Student: The target is an HTH cro/C1-type domain-containing protein from Chryseobacterium.

Target sequence: MEEKKINTGRYSEKTKRQIQAENIPEEYPHHRRFFAAVFDIVARQLETDFTNFCKANGIDGRNLEKVIKEPHRNIKVEYFSILVKKYGYSAKWLLTGEGKMK

Starting minibinder sequence: SEEDEDGDDGNSNMAEASAELMRMLLGETSPSVVSPSERSRLVQQARGMSVKRIIRPYERFQAKVAAIAAALQ

Folding the sequences together gives this model.
């Protein structure tokens, strides 16, 4: 008697890059919230993917990927301003974690 | 190949972005508690600061507001 495990976990829509960003240590909360907002932009289909988000905003995507892997690296304050001004995210939430994301 | 302008575009652009973020923070949290001159000072203090550095003067301001509120009951 053959047992097939139909144990397909729920389908994951997250990319490897998004999973890595969600695993940024909690000692970098601004970085965690920054990328949460970026992937929320992608999930809302305001940009097609992470690479297009970067290109649309004049951001070097390779540098942001380095921050995901090496979270001690800084994210330029201009990029936070882009999230607030262009995409309508809360500055309070991005900087402090208090309130709603948008 | 494309050369990225890695965002090193001078202090004035960073200074404006930092000041704008502080302005937005103050507007989101307690606009009626902040006098116009104190708002202006906090915004100017934020110019050229990184994200981590902007948080400190904002947190000190919030602690001051909380202390005043506690004293007034």
């Amino acid at each position: 008697m053959e047992e097939k495990k139909i144990n397909t976990g729920r389908y994951s829509e997250k990319t490897k890059r998004q999973i890595q960003a969600e695993n940024i240590p909690e000692e970098y909360p601004h970085h965690r919230r920054f990328f949460a907002a970026v992937f929320d932009i992608v999930a809302r289909q305001l940009e097609t993917d992470f690479t297009n988000f970067c290109k649309a905003n004049g951001i070097d995507g390779r540098n942001l990927e380095k921050v995901i892997k090496e979270p001690h690296r800084n994210i330029k304050v201009e990029y936070f301003s882009i999230l607030v001004k262009k995409y309508g995210y809360s500055a309070k939430w991005l900087l402090t974690g208090e309130g709603k994301m948008k | 190949s494309e050369e990225d302008e890695d965002g090193d575009d001078g202090n004035s652009n960073m200074a404006e972005a930092s000041a704008e973020l502080m302005r937005m923070l103050l507007g989101e949290t307690s606009p009626s508690v902040v006098s116009p001159s104190e708002r202006s000072r906090l915004v100017q203090q934020a110019r050229g600061m990184s994200v981590k550095r902007i948080i400190r003067p904002y947190e000190r301001f919030q602690a001051k507001v909380a202390a005043i509120a506690a004293a007034l009951q």

Tutor: Every structure and every change in binding described here is a prediction, not a measurement.

Student: The first mutant combines E20G and K52S in the binder. What do they do?

Tutor: E20, in helix 1, forms a salt bridge with the target's K85, while K52, in helix 3, only grazes the target's H30. Predicted affinity decreases sharply, and the mutant has no reliable pose. Glycine removes the charge pair and tends to loosen helices, which may explain it, but K52S could also contribute. The starting design remains the parent sequence.

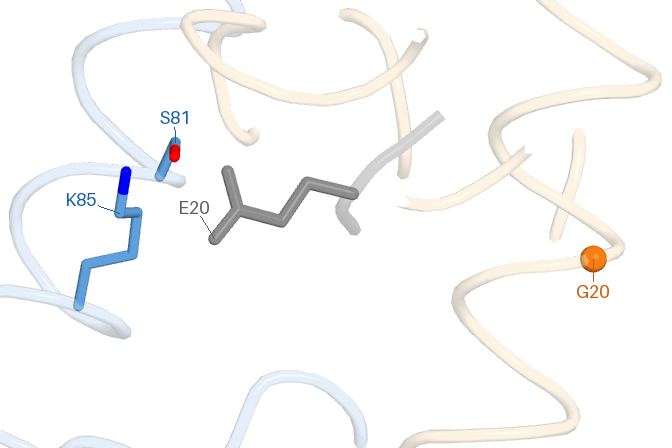
E20G, laid onto the parent's pose near target S81 and K85, with the old side chain gray, the new residue orange and target residues blue, as in all the close-ups. Each close-up shows one of several predicted models, with close polar atoms joined by dashes; the discussion ignores those that don't recur across predictions.

Student: What about E20K with L25V?

Tutor: Besides E20, this changes L25, which sits in helix 1 against the target's A91, K92 and L95. Computed binding goes far down, again without a dependable pose. Lysine could repel the target's K85, and valine, which branches close to the backbone, suits helices less well than leucine. The effects cannot be separated here.

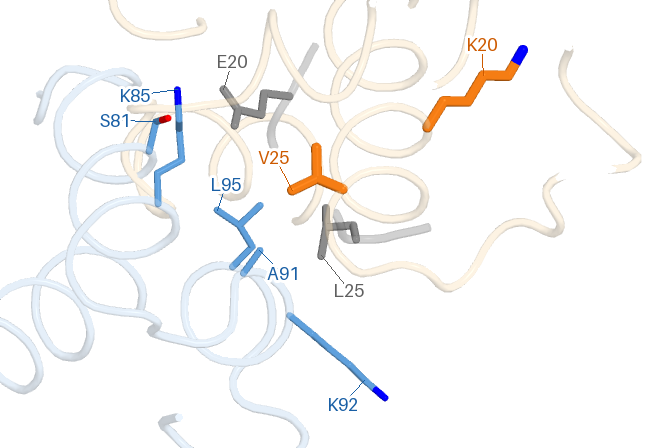
L25V and E20K, laid onto the parent's pose beside target S81, K85, A91, K92 and L95.

Student: And E28L alone?

Tutor: The binder's E28, in helix 1, rests against the target's S90 and A91, and hydrogen bonds to S90 and to the backbone of A91 and K92. The mutant is expected to be a much weaker binder, and its placement is uncertain. Those target residues form the start of a helix, where exposed backbone NH groups favor an acidic partner. A greasy leucine probably covers them without satisfying them.

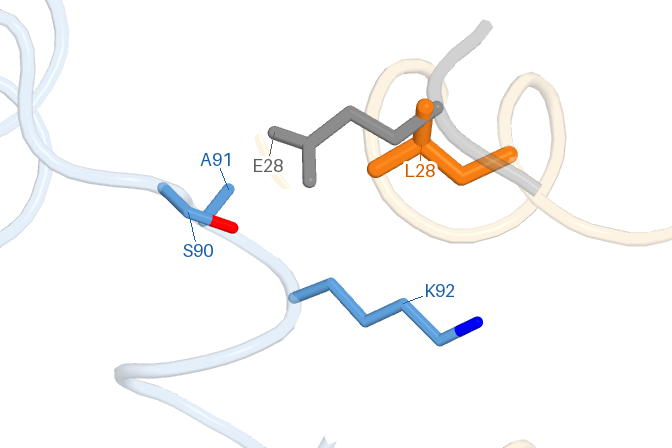
E28L beside target S90, A91 and K92.

Student: How does D8G with K52R fare?

Tutor: D8 lies in the binder's N-terminal loop with no lasting target contact, and K52 brushes the target's H30. This mutant is superior by the score and becomes the parent sequence. G8 still makes no lasting contact, and R52 still only brushes H30, so the contacts neither explain the gain nor show which mutation supplies it.

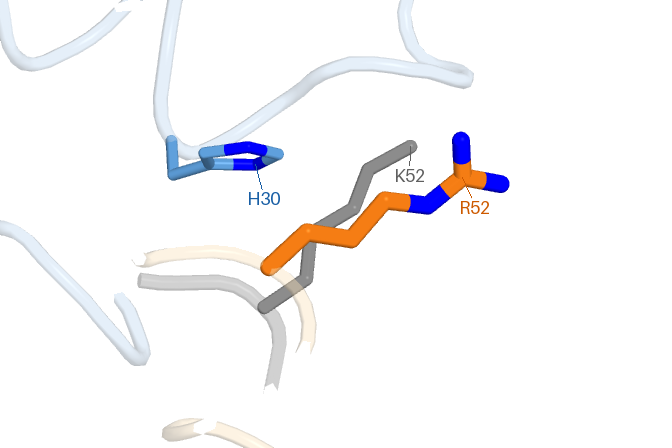
K52R beside target H30.

Student: What happens with M14S?

Tutor: M14 is in the loop leading into helix 1. It lies against the target's V77 in the starting design, but in the current parent it just grazes E78. Predicted affinity increases, and M14S is carried forward. S14 grazes E78 too, so the contacts offer no explanation. Perhaps a small polar residue suits this lightly engaged position better than a long hydrophobic one.

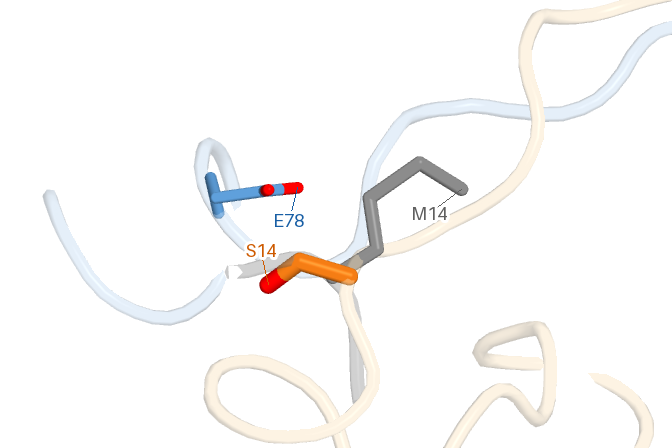
M14S beside target E78.

Student: And its neighbor, with N13E?

Tutor: N13, in the same loop, hydrogen bonds to the backbone of the target's V77. The mutation is predicted to destabilize the complex greatly. The hydrogen bond disappears, and E13 sits close to the target's E78, where the like charges probably repel. Helix 1 contacts also rearrange: the binder's L21, for instance, leaves L95 for F80 and S81.

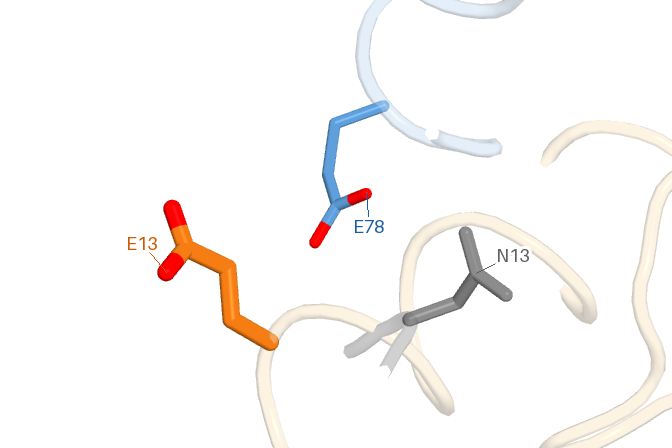
N13E near target E78, with the old binder laid onto the new pose.

Student: What does N13A do?

Tutor: It replaces the same asparagine that bonds to the target's V77 backbone. Computed binding goes down, though less than with glutamate. A13 makes no stable target contact. Together, these mutants suggest that the hydrogen bond is useful and that a negative charge here carries an additional penalty. N13 stays.

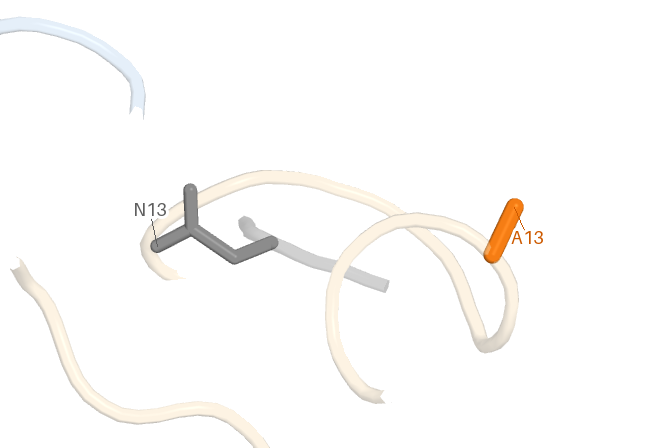
N13A, with the old binder laid onto the new pose and no target residue near enough to draw.

Student: How about E28D?

Tutor: E28 still bonds to the target's S90 and the backbone of A91 and K92. Predicted affinity is essentially unchanged, so the parent keeps glutamate. Yet the shorter D28 holds no steady contact with the target, which suggests those hydrogen bonds are dispensable. Leucine's large penalty may therefore owe more to putting a hydrophobic group at this polar spot, or to losing the negative charge.

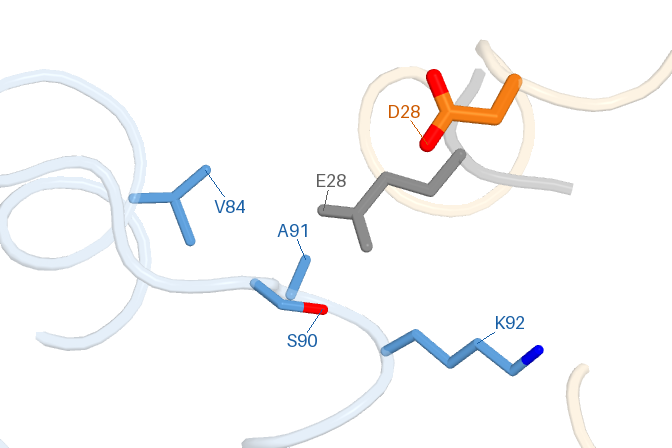
E28D near target V84, S90, A91 and K92.

Student: What is the effect of L25E?

Tutor: The binder's L25 nestles against the target's A91, K92 and L95. This mutant is far inferior by the score, and no trustworthy pose emerges. Although K92 might seem a good partner for an acid, A91 and L95 make the patch largely nonpolar. Burying a charge there is probably costly.

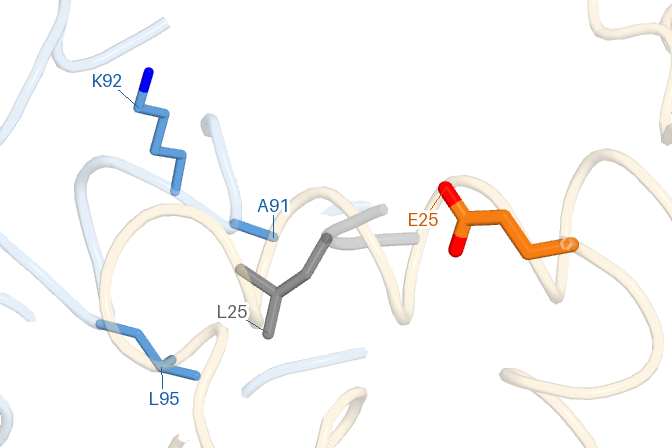
L25E, laid onto the parent's pose beside target A91, K92 and L95.

Student: What about E5A?

Tutor: E5, in the binder's N-terminal loop, makes only glancing contact with the target's N74. Computed binding stays about level, and the parent is retained. A5 has no persistent contact, so that light touch apparently contributes little.

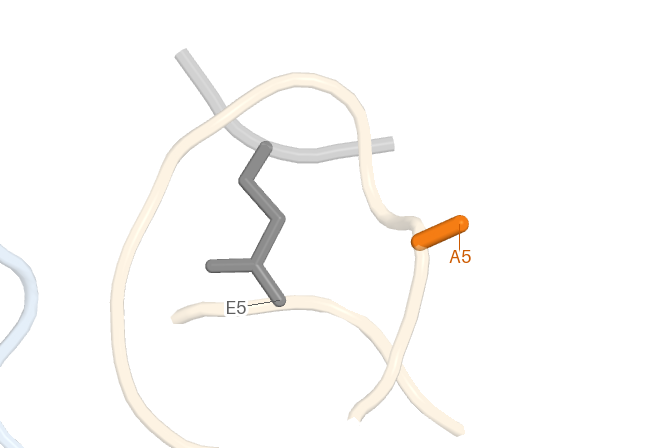
E5A, with the old binder laid onto the new pose and no target residue within drawing range.

Student: And G10L?

Tutor: G10 belongs to the same loop and has no regular partner on the target. The mutant is expected to bind about as well as the parent, and is not kept. L10 finds no partner either, and a hydrophobic side chain presumably offers little without a surface to cover.

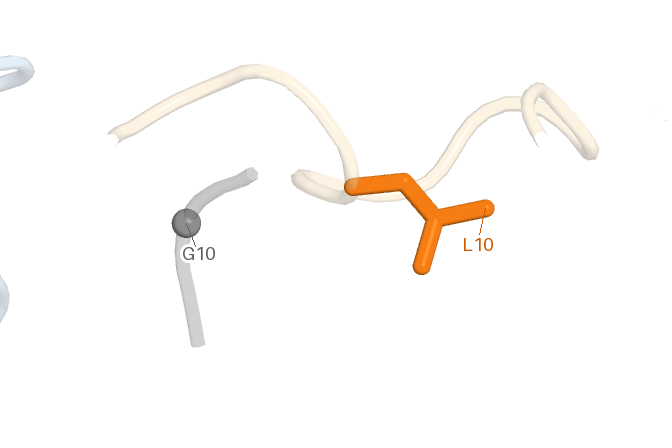
G10L, with the old binder laid onto the new pose and no target residue close enough to show.

Student: How does D9W turn out?

Tutor: D9, also in that loop, does not consistently touch the target. Predicted affinity hardly moves, so D9 remains. W9 does reach the target's N63, but a contact with a polar residue may not repay the cost of holding a flexible loop in place.

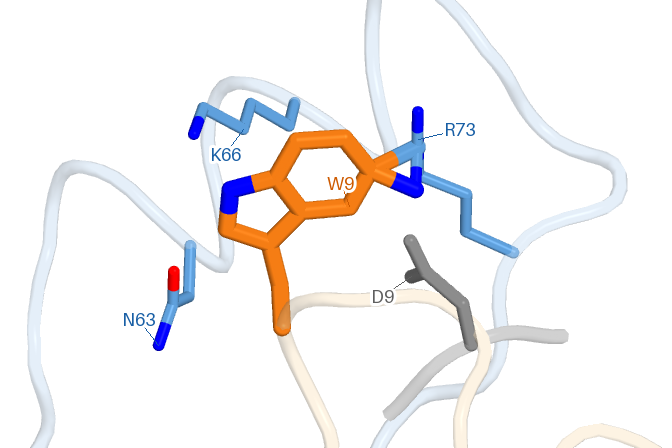
D9W near target N63, K66 and R73, with the old binder laid onto the new pose.

Student: What does E59D do in helix 3?

Tutor: In the parent sequence, E59 leans on the target's T96. The mutant is expected to be a weaker binder. D59 scarcely reaches T96, although the binder's V51 gains contact with H30. Aspartate keeps the charge but is shorter and less favorable in helices, so the loss may reflect reach or helix stability.

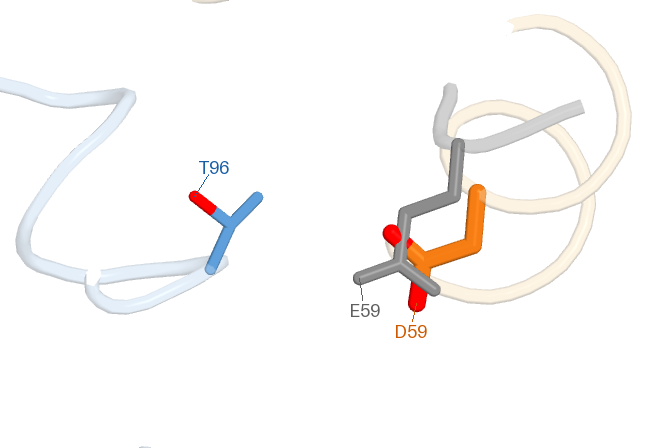
E59D beside target T96.

Student: What about E20R together with M49E?

Tutor: In this parent, E20 only skims the target's K85, and M49, in the loop before helix 3, skims the target's V77. The pair is predicted to destabilize the complex severely, leaving no credible pose. Arginine could repel K85, while glutamate would put a charge beside nonpolar V77. Every mutant that replaces E20 fares badly, but each carries another mutation, so the role of E20 remains unproven.

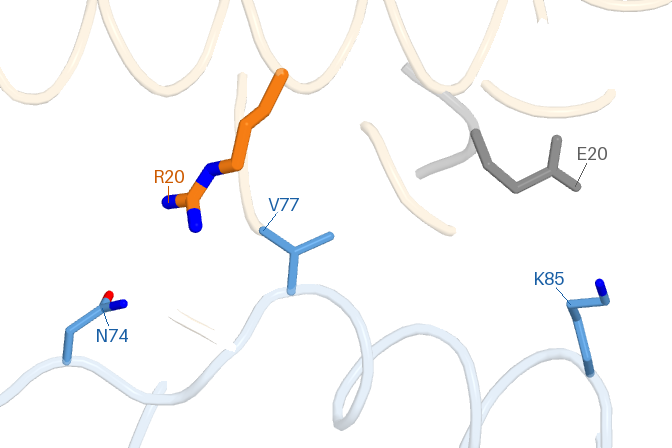
E20R, laid onto the parent's pose, with target N74, V77 and K85.

Student: And S50K?

Tutor: S50, just before helix 3, lightly touches the target's N74 and V77. Computed binding goes down steeply. K50 lies against N74 and the binder's V51 gains contact with H30, so the added contacts do not account for the loss. Serine often caps the start of a helix, and lysine may be unable to take over that role.

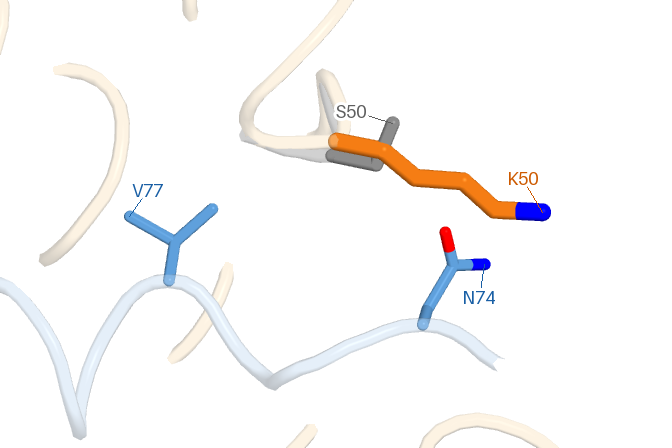
S50K beside target N74 and V77.

Student: What happens with A17R?

Tutor: A17, in helix 1, sits against the target's E78. Predicted affinity decreases by a large margin. R17 still touches E78, but also brings its positive charge near the target's K85. Repulsion and extra bulk probably outweigh any attraction to E78, even though the binder's E28 gains packing with K92, and V51 with H30.

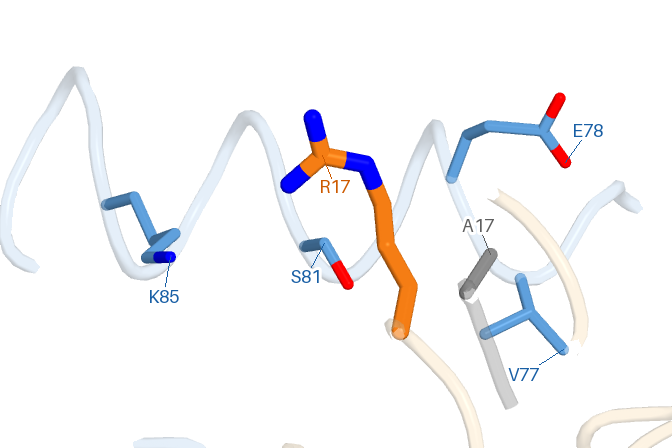
A17R among target V77, E78, S81 and K85.

Student: And L25A?

Tutor: L25 covers the target's A91, K92 and L95. Replacing it is predicted to stabilize the complex, and the mutant becomes the parent sequence. A25 touches only A91, but its neighbors rearrange. The binder's L21 and V51 leave L95, L21 settles on F80, I54 meets L95, and Y58 reaches K92. Alanine may make room for better seating of both helices while staying nonpolar, unlike glutamate. Valine is smaller than leucine too, but it appears only alongside E20K and cannot be judged alone.

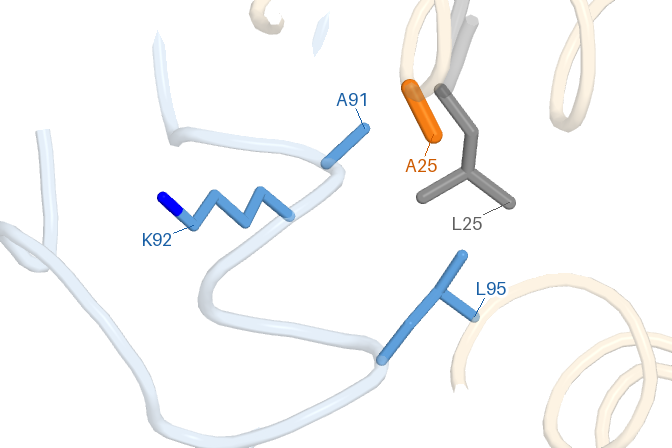
L25A beside target A91, K92 and L95.

Student: Which design is best overall?

Tutor: The one carrying D8G, M14S, L25A and K52R. It is expected to be a much stronger binder than the starting design, and its interface is predicted with confidence.

Final sequence: SEEDEDGGDGNSNSAEASAELMRMALGETSPSVVSPSERSRLVQQARGMSVRRIIRPYERFQAKVAAIAAALQ

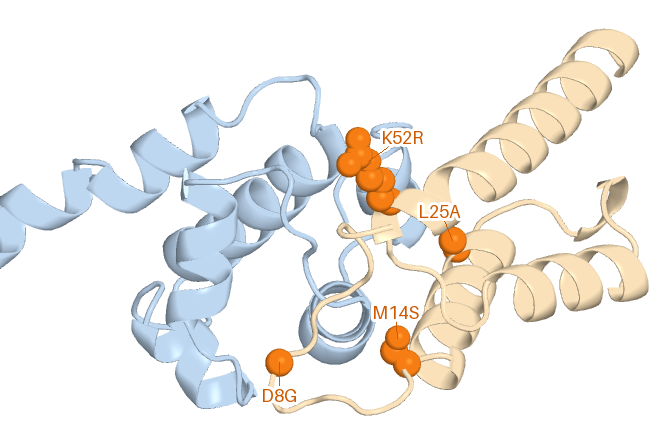
The whole final complex, with the target pale blue, the binder pale orange and side chains that differ from the start as orange spheres.

Student: So what does this target want from a binder?

Tutor: The predictions favor two helices presenting mostly nonpolar side chains. From binder helix 1, A17 meets the target's V77 and E78, L21 meets V77 and F80, M24 covers S81, V84 and K85, and A25 touches A91. From helix 3, V51 meets H30, V77 and F80, R52 lies on H30, I54 and I55 cover L95, and Y58 spans K92, L95 and T96. Of these, L21, M24, V51, I54, I55 and Y58 are never mutated, so their importance is inferred from contacts.

On the binder, the predictions favor alanine at 17 and 25, a small polar residue at 14, asparagine at 13, serine at 50, an acid at 28 and glutamate over aspartate at 59. Keeping E20 is prudent, while the mutations at loop positions 5, 9 and 10 make little difference. The predictions argue against negative charge at 13 near the target's E78, a bulky positive residue at 17 near K85, lysine at 50, an acid at 25 against the nonpolar patch, and leucine at 28 facing the target's exposed backbone.